# An antibody Fv against the ATP-cone domain of NrdR

## The starting interface

The starting design was an antibody Fv set against the ATP-cone domain of the transcriptional repressor NrdR from Limosilactobacillus reuteri subsp. reuteri. All structures and binding effects described here came from computation, not experiment.

Target: LLVIKKDGTRQEFSRQKILNGIVRSAEKRPVSMERLTKIADKVEKQIRSIGESEVSSQIIGKFVMNELKGVDEIAYIRFASVYRQFKDVDA

Starting design: VH: EVQLQESGPGLAKPSQTLSLTCSVTGSSVTSDVWNWIRKFPGNKLEYMGYISFEGRSDYNPSLKSQISITRDTSKNHYYLQLNSVTTEDTATYYCAREDISYDLLDVWGTGTTVTVSS VL: DIVLTQSPASLPVSLGQRATISCRASKSLDELFAIFLHWYQQKPGQPPKPLIYLVSNLQSGVPARFSGSGSGTDFTLNIHPVEEEDAATYYCQHYANALFTFGGGTKLEIK

Structure prediction before any mutation:
Amino acid sequence: LLVIKKDGTRQEFSRQKILNGIVRSAEKRPVSMERLTKIADKVEKQIRSIGESEVSSQIIGKFVMNELKGVDEIAYIRFASVYRQFKDVDA
Amino acid sequence: EVQLQESGPGLAKPSQTLSLTCSVTGSSVTSDVWNWIRKFPGNKLEYMGYISFEGRSDYNPSLKSQISITRDTSKNHYYLQLNSVTTEDTATYYCAREDISYDLLDVWGTGTTVTVSS
Amino acid sequence: DIVLTQSPASLPVSLGQRATISCRASKSLDELFAIFLHWYQQKPGQPPKPLIYLVSNLQSGVPARFSGSGSGTDFTLNIHPVEEEDAATYYCQHYANALFTFGGGTKLEIK
Repeated sequence: LLVIKKDGTRQEFSRQKILNGIVRSAEKRPVSMERLTKIADKVEKQIRSIGESEVSSQIIGKFVMNELKGVDEIAYIRFASVYRQFKDVDA
Repeated sequence: EVQLQESGPGLAKPSQTLSLTCSVTGSSVTSDVWNWIRKFPGNKLEYMGYISFEGRSDYNPSLKSQISITRDTSKNHYYLQLNSVTTEDTATYYCAREDISYDLLDVWGTGTTVTVSS
Repeated sequence: DIVLTQSPASLPVSLGQRATISCRASKSLDELFAIFLHWYQQKPGQPPKPLIYLVSNLQSGVPARFSGSGSGTDFTLNIHPVEEEDAATYYCQHYANALFTFGGGTKLEIK
């Protein structure tokens, strides 16, 4: 399973990289590592259920934002702010 | 407009505890993440630690045994305490607000210089 | 632990010319969603101020003559054309694991 980045490059899918992004967004927030790990697991299941050999990092980001929305509002805003800025240079 | 101002003793002797205050105006100490950074002679910057929205603190591992960061919500201040200082703790100390969205230090105080000498 | 090495330490430049400042990380800073590499400017007698965030985004009020680029381990701050007010020390900074790591600084001087 390959991830297609915004610049068109490809890298191997890594649950750990997804978890790292989630953990970073929840740093300094009262959210347990257990909850964050479950988000990463759920996002991985969603990605693999698409059934494709390649997925965009943009779709992964949308799955992560959707899961964070119900967990911690500040972690959600933090992730969304970074994700949108890195994605949309000419916004 | 958010403004930060450090205050402290200017001079300290080795083995003493250094205590600094950051006075915050234009925002509440409970609504942001607040940091301490120092700049050594020679212009190297060192991150020291933070106090969060809920009043929890965490520190640069290199300072963990010496440092405490606390706050007083009624005065809208936060504090740095550094135990058992040496001449190597001579620096300009800055307080700074964190823009948590991008993890950068967006507003800094003017700095207070502390010299540690015998 | 990540080390940021800036070069040059001192950069004399003529007005109107290009200044190029390098920041090299001891390991790749690439993450899936972003690169948390920022630039700060510190003018004499002032505290540091953010200049560029997430590699290439200008802070509000920063003139377009400033630009940032890079990925992996190599990052660059460019100033073109250099103006008198740009005399300052510039720091790159990385954030990870609740820790802010700074480069050693580059002092830009107008010659």

Residues are numbered sequentially along each chain. HC and LC mark the Fv's heavy and light chains, and residues without either label belong to the target.

The Fv straddled a target loop and its neighboring helices. At the loop, CDR-L3 hydrogen-bonded to Glu27, while HC Glu98 and HC Glu54 formed salt bridges with Lys28 and Arg29. On the helices, HC Asp103 paired with Arg78, LC Glu31 paired with Arg24, and LC Phe33 lay against Ile60, Gly61 and Phe79. Each mutant was built on, and compared with, the best design so far, called the working design.

## CDR-L3, CDR-H3 and CDR-L1

The first replacement was LC Y95T. The CDR-L3 tyrosine had packed against and hydrogen-bonded to Glu27, with a backbone hydrogen bond to Arg24. Introducing threonine was predicted to raise binding, and the mutant became the working design. LC Thr95 kept only the backbone bond, but HC Ser101 gained a hydrogen bond to Ser81 and LC Phe33 reached Phe86. The smaller side chain may have let the Fv settle against the helices, outweighing lost packing on Arg29 and the approach of HC Asp103 to the like-charged Glu27.

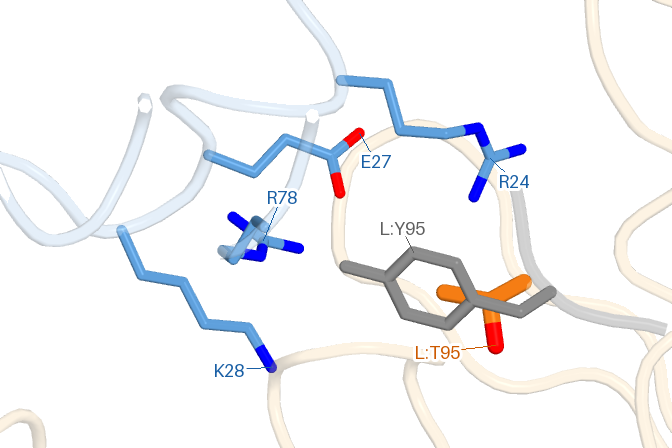
LC Y95T is shown near Arg24 and Glu27, with the old side chain gray, the new one orange and target residues blue. Dashes in these pictures mark polar contacts in a single prediction; a bond that most other predictions lack is treated as absent in the text.

HC Y102H + LC F36Y changed a CDR-H3 ring resting on Ser81 and a CDR-L1 ring resting on Arg24 and Val82. Following these replacements, the Fv was expected to bind more weakly. HC His102 only grazed Ser81, while LC Tyr36 kept both partners. Either the smaller histidine or the added hydroxyl could have been responsible.

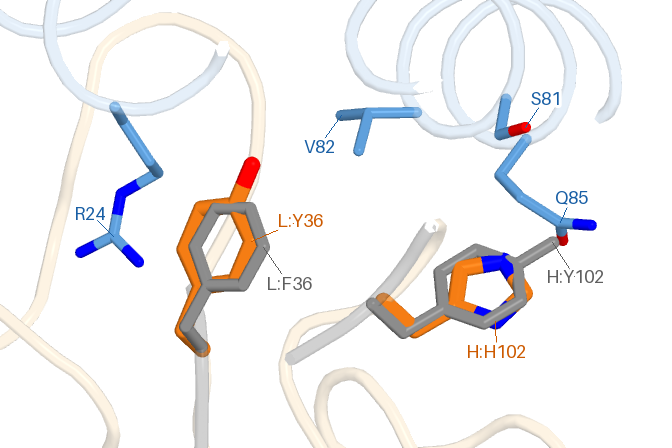
LC F36Y and HC Y102H are shown with Arg24, Ser81, Val82 and Gln85.

In LC F33N + LC F100Q, the first phenylalanine had covered Ser57, Ile60, Gly61, Phe79, Tyr83 and Phe86, while the second, in CDR-L3, had merely brushed Lys28. When the pair was modeled, the complex was greatly destabilized. No reliable binding arrangement emerged. Putting a small amide on a largely hydrophobic patch was the likelier cause, although it was not tested alone.

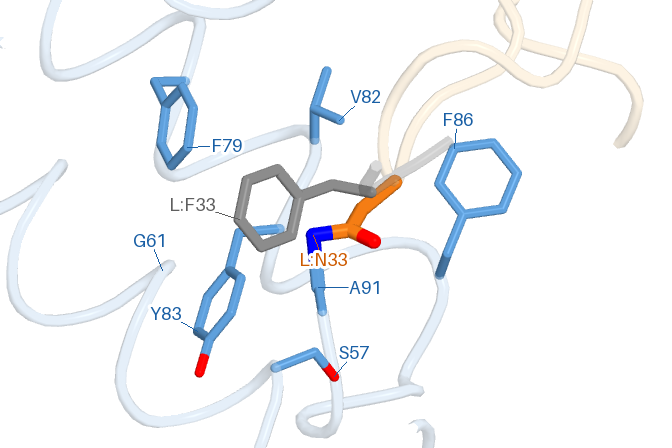
LC F33N is shown with Ser57, Gly61, Phe79, Tyr83 and Phe86.

HC S101W + LC T95Y replaced the serine bonded to Ser81 and restored tyrosine at the position whose backbone held Arg24. With both made, the Fv was predicted to bind far worse. Its placement became uncertain. Since the starting design had accommodated that tyrosine, suspicion fell on the rigid bulk of tryptophan.

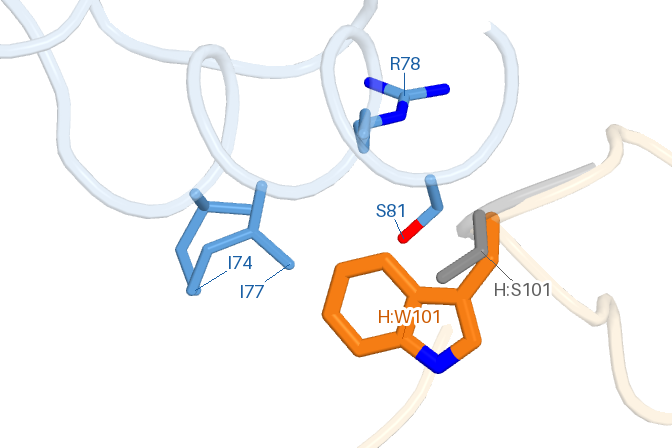
HC S101W is shown with Ile74, Ile77, Arg78 and Ser81.

HC S101R replaced the same serine, the partner of Ser81, on its own. Placed in the working design, it shifted predicted binding favorably and was carried forward. HC Arg101 packed against Ser81 in place of the hydrogen bond, LC Leu32 gained Phe79, and LC Phe33 lost Ile60. A long, flexible side chain could plausibly lie along the helix where a broad ring could not.

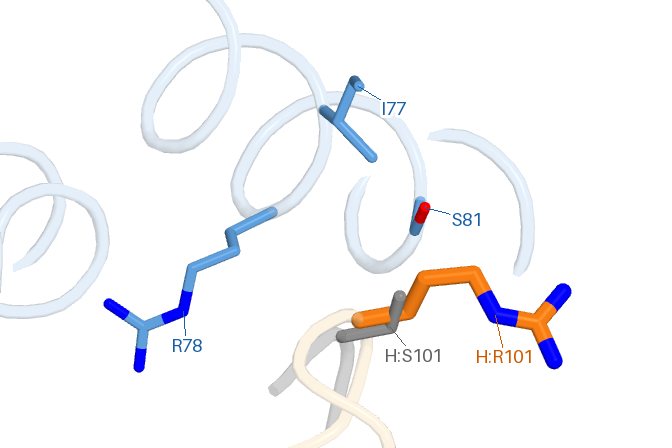
HC S101R is shown with Ile77, Arg78 and Ser81.

LC H94W + LC N97Y altered a CDR-L3 histidine at the fringe of Arg24 and an asparagine with a backbone bond to Glu27. The predicted outcome was a loss of affinity. LC Trp94 remained peripheral, and LC Tyr97 packed on Val23 and Glu27 but lacked the bond. LC Leu32 also left Phe79. The new packing apparently did not repay these losses.

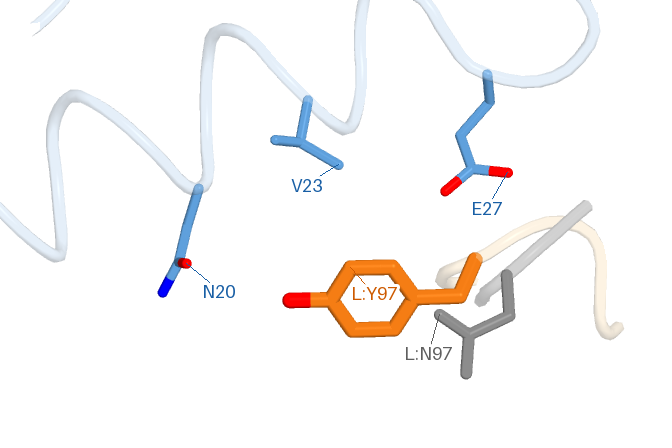
LC N97Y is shown with Asn20, Val23 and Glu27.

## CDR-L1 and CDR-H2

LC F36N removed the ring lying on Arg24 and Val82. Introducing it was predicted to lower binding sharply. The asparagine scarcely reached Arg24, LC Thr95 lost its backbone bond to that residue, and LC Leu32 lost Phe79. The ring thus seemed both to cover nonpolar surface and to hold its neighbors in place.

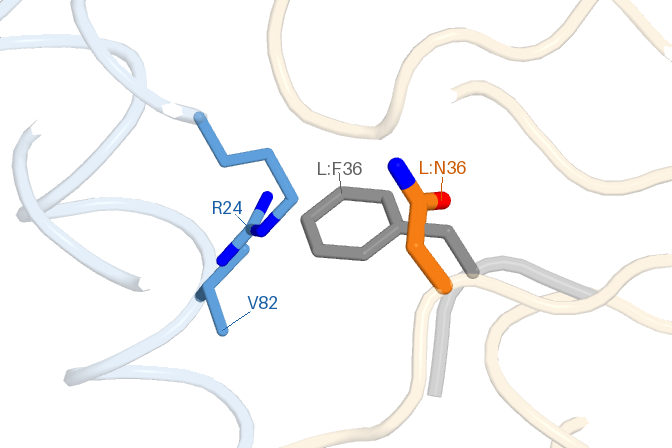
LC F36N is shown with Arg24 and Val82.

LC L32R + LC F36Y changed that ring again, along with a leucine touching Lys17, Ile18 and Phe79. Following these replacements, the Fv was expected to bind much more weakly. It could not be positioned with confidence. Arginine probably suited a hydrophobic site beside a lysine poorly, though the tyrosine may have contributed.

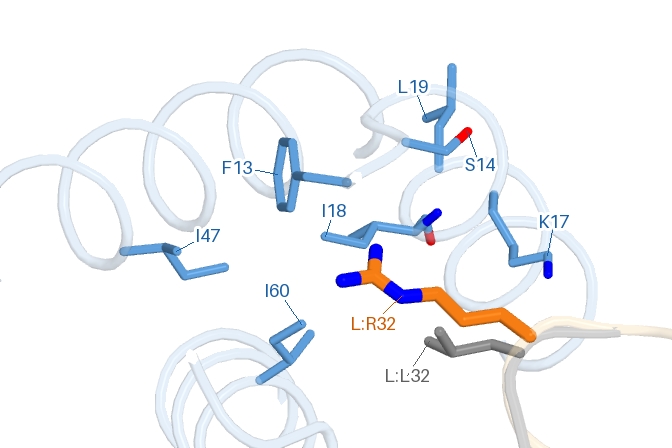
LC L32R, laid onto the working design's pose, is shown with Phe13, Lys17, Ile18 and Ile60.

HC F53W + LC F33W enlarged a CDR-H2 ring that just reached Arg29 and Ile74, and the CDR-L1 ring on Ser57, Gly61, Phe79, Tyr83 and Phe86. When the pair was modeled, the complex was stabilized, and this mutant became the working design. HC Trp53 packed on Lys28, Arg29 and Ile74. LC Trp33 gave up Tyr83 but added Ile18, Ile60 and Val64, and hydrogen-bonded to the Ser57 backbone, as an indole NH can and phenylalanine cannot. Some neighboring packing was lost. Both sites appeared to have room for a larger ring, but their contributions could not be separated.

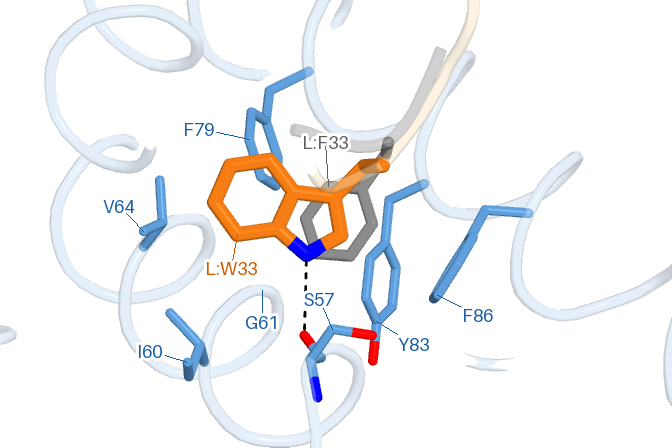
LC F33W is shown with Ser57, Ile60, Gly61, Val64, Phe79 and Phe86.

HC R56N replaced a CDR-H2 arginine that had no lasting contact with the target. With this change, the Fv was predicted to bind about equally well, so the working design stayed. The asparagine also made no steady contact, which probably explained the indifference, although HC Glu54 now touched Pro30.

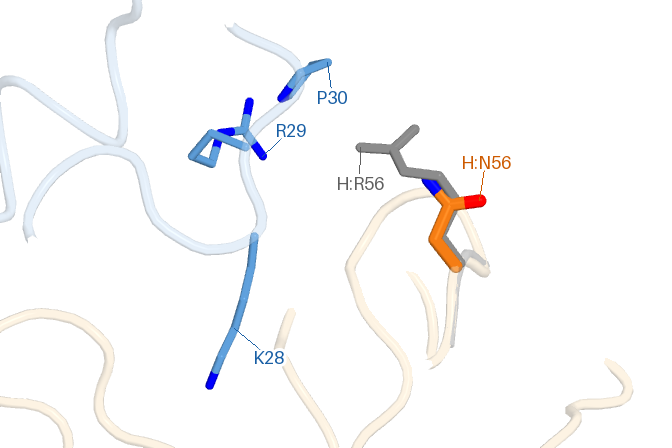
HC R56N is shown with Lys28, Arg29 and Pro30.

## Around Arg78, Arg24 and Lys28

HC I100D changed a CDR-H3 isoleucine that packed on Arg78 and bonded to it through the backbone. Placed in the working design, it shifted predicted binding very unfavorably. Despite its complementary charge, aspartate hardly met Arg78, and LC Trp33 lost Ile18. Arg78, already paired with HC Asp103, seemed to need nonpolar cover more than another acid.

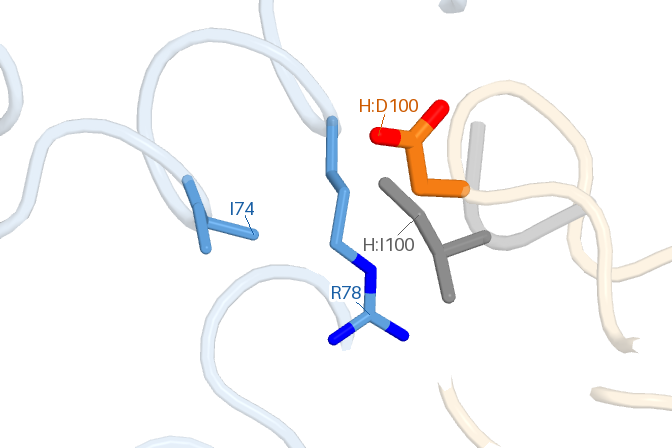
HC I100D is shown with Ile74 and Arg78.

HC R56L + LC F36W combined the noncontacting arginine's position with that of the ring on Arg24 and Val82. The predicted outcome was a large loss of affinity. HC Leu56 stayed clear of the target and LC Trp36 kept both partners, but LC Asn97 lost its bond to Glu27 and LC Leu54 left Gln85. Because HC position 56 had tolerated asparagine, an oversized tryptophan displacing its neighbors was the more plausible cause.

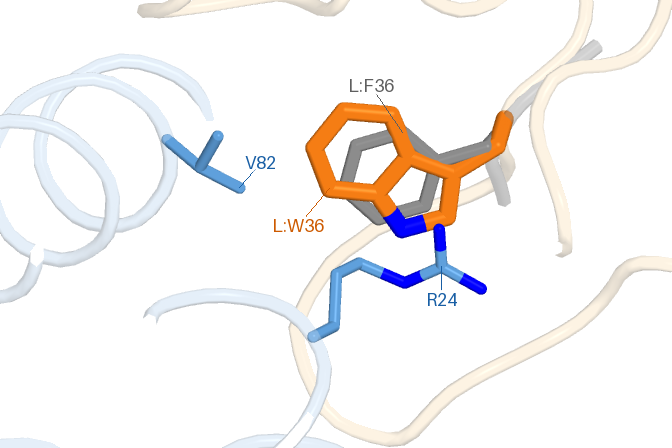
LC F36W is shown with Arg24 and Val82.

HC E98Y + LC N97R replaced the salt-bridge partner of Lys28 and the asparagine bonded to Glu27. Introducing them was predicted to lower binding severely. No dependable model of the complex resulted. Removing an acid and adding a base beside a loop carrying Lys28 and Arg29 may have spoiled the charge balance.

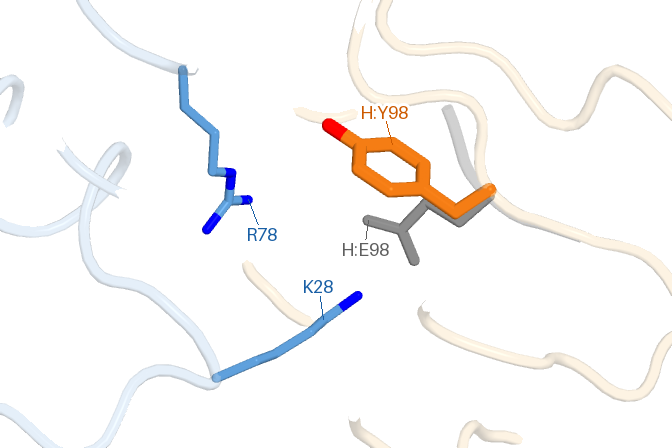
HC E98Y, laid onto the working design's pose, is shown with Lys28 and Arg78.

## CDR-L2 and the flanks of the site

LC N57H changed a CDR-L2 asparagine in marginal contact with Gln85. Following it, the Fv was expected to bind about as strongly as before, and it was not kept. Histidine packed on and hydrogen-bonded to Gln85, but these contacts yielded no clear gain, perhaps because water competes well at an interface's edge.

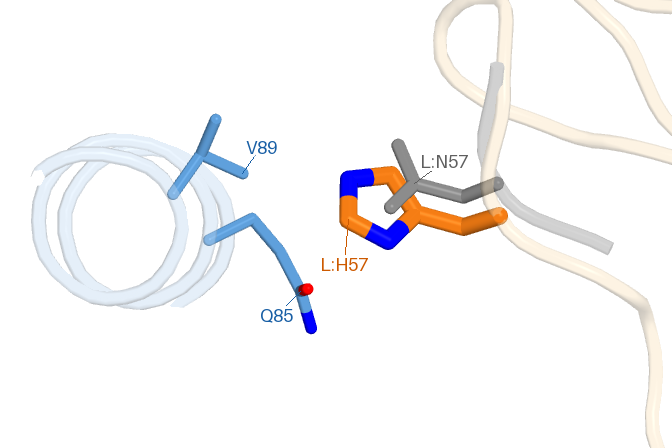
LC N57H is shown with Gln85 and Val89.

LC E31W + LC A98K replaced a glutamate paired with Arg24 and an alanine whose backbone bonded to Glu27. When they were modeled, the complex was strongly destabilized. LC Trp31 reached Gly21 and the Lys17 backbone, and LC Lys98 kept the bond and packed on Glu27. However, the salt bridge vanished, LC Thr95 released Arg24, and LC Trp33 lost Ile18 and Val64. Weakened anchoring at Arg24 was a likely contributor.

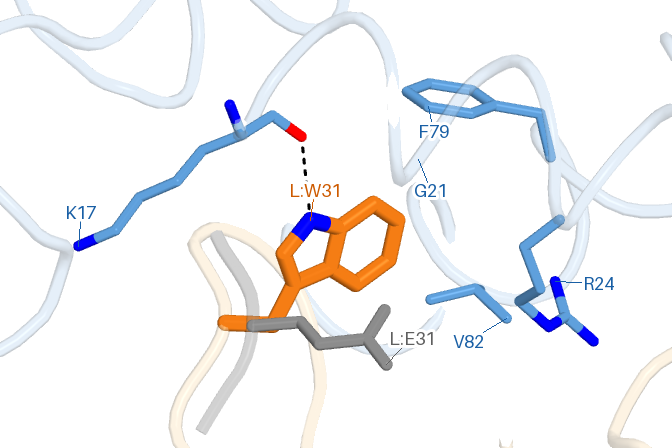
LC E31W is shown with Lys17, Gly21 and Arg24.

HC Y50V + HC W53Y shrank two CDR-H2 rings on Lys28, the second of which also covered Arg29 and Ile74. With both made, the Fv was predicted to bind worse. HC Val50 still touched Lys28, but HC Tyr53 retained only Ile74, and HC Val33 lost Lys28. The smaller pair probably left the loop's long side chains less well covered.

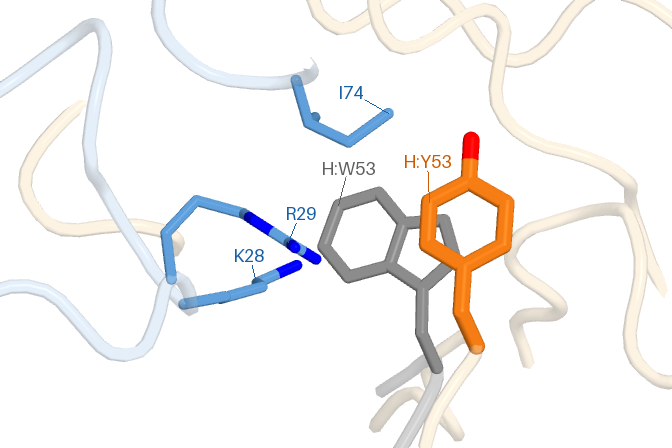
HC W53Y is shown with Lys28, Arg29 and Ile74.

## The resulting design

The best design carried HC F53W + HC S101R + LC Y95T + LC F33W. It was predicted to bind far better than the starting Fv, with a confidently modeled interface.

Final design: VH: EVQLQESGPGLAKPSQTLSLTCSVTGSSVTSDVWNWIRKFPGNKLEYMGYISWEGRSDYNPSLKSQISITRDTSKNHYYLQLNSVTTEDTATYYCAREDIRYDLLDVWGTGTTVTVSS VL: DIVLTQSPASLPVSLGQRATISCRASKSLDELWAIFLHWYQQKPGQPPKPLIYLVSNLQSGVPARFSGSGSGTDFTLNIHPVEEEDAATYYCQHTANALFTFGGGTKLEIK

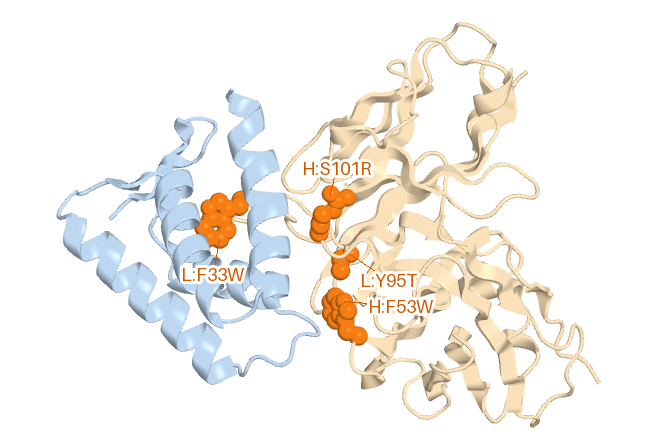
The final complex is shown with the target pale blue, the binder pale orange and the replaced side chains as orange spheres.

## What the target wants from a binder

The predictions favored large aromatics on two patches: LC Trp33 on the hydrophobic surface around Ile60, Val64 and Phe79, and HC Trp53 across Lys28, Arg29 and Ile74, although these were gained only together. Elsewhere they favored a closer match of size: phenylalanine at LC 36, the compact threonine at LC 95, isoleucine at HC 100 against Arg78, and a flexible arginine at HC 101 along Ser81.

The favored design also kept acids facing the target's basic residues, with LC Glu31 at Arg24, HC Glu98 at Lys28, HC Glu54 at Arg29, and HC Asp103 at Arg24 and Arg78. Its CDR-L3 backbone remained bonded to Arg24 and Glu27.

The predictions argued against polar or charged replacements at hydrophobic contacts, trading salt bridges for aromatic bulk, and probably tryptophan at LC 36 or HC 101. The peripheral replacements tested alone, at HC 56 and LC 57, offered little.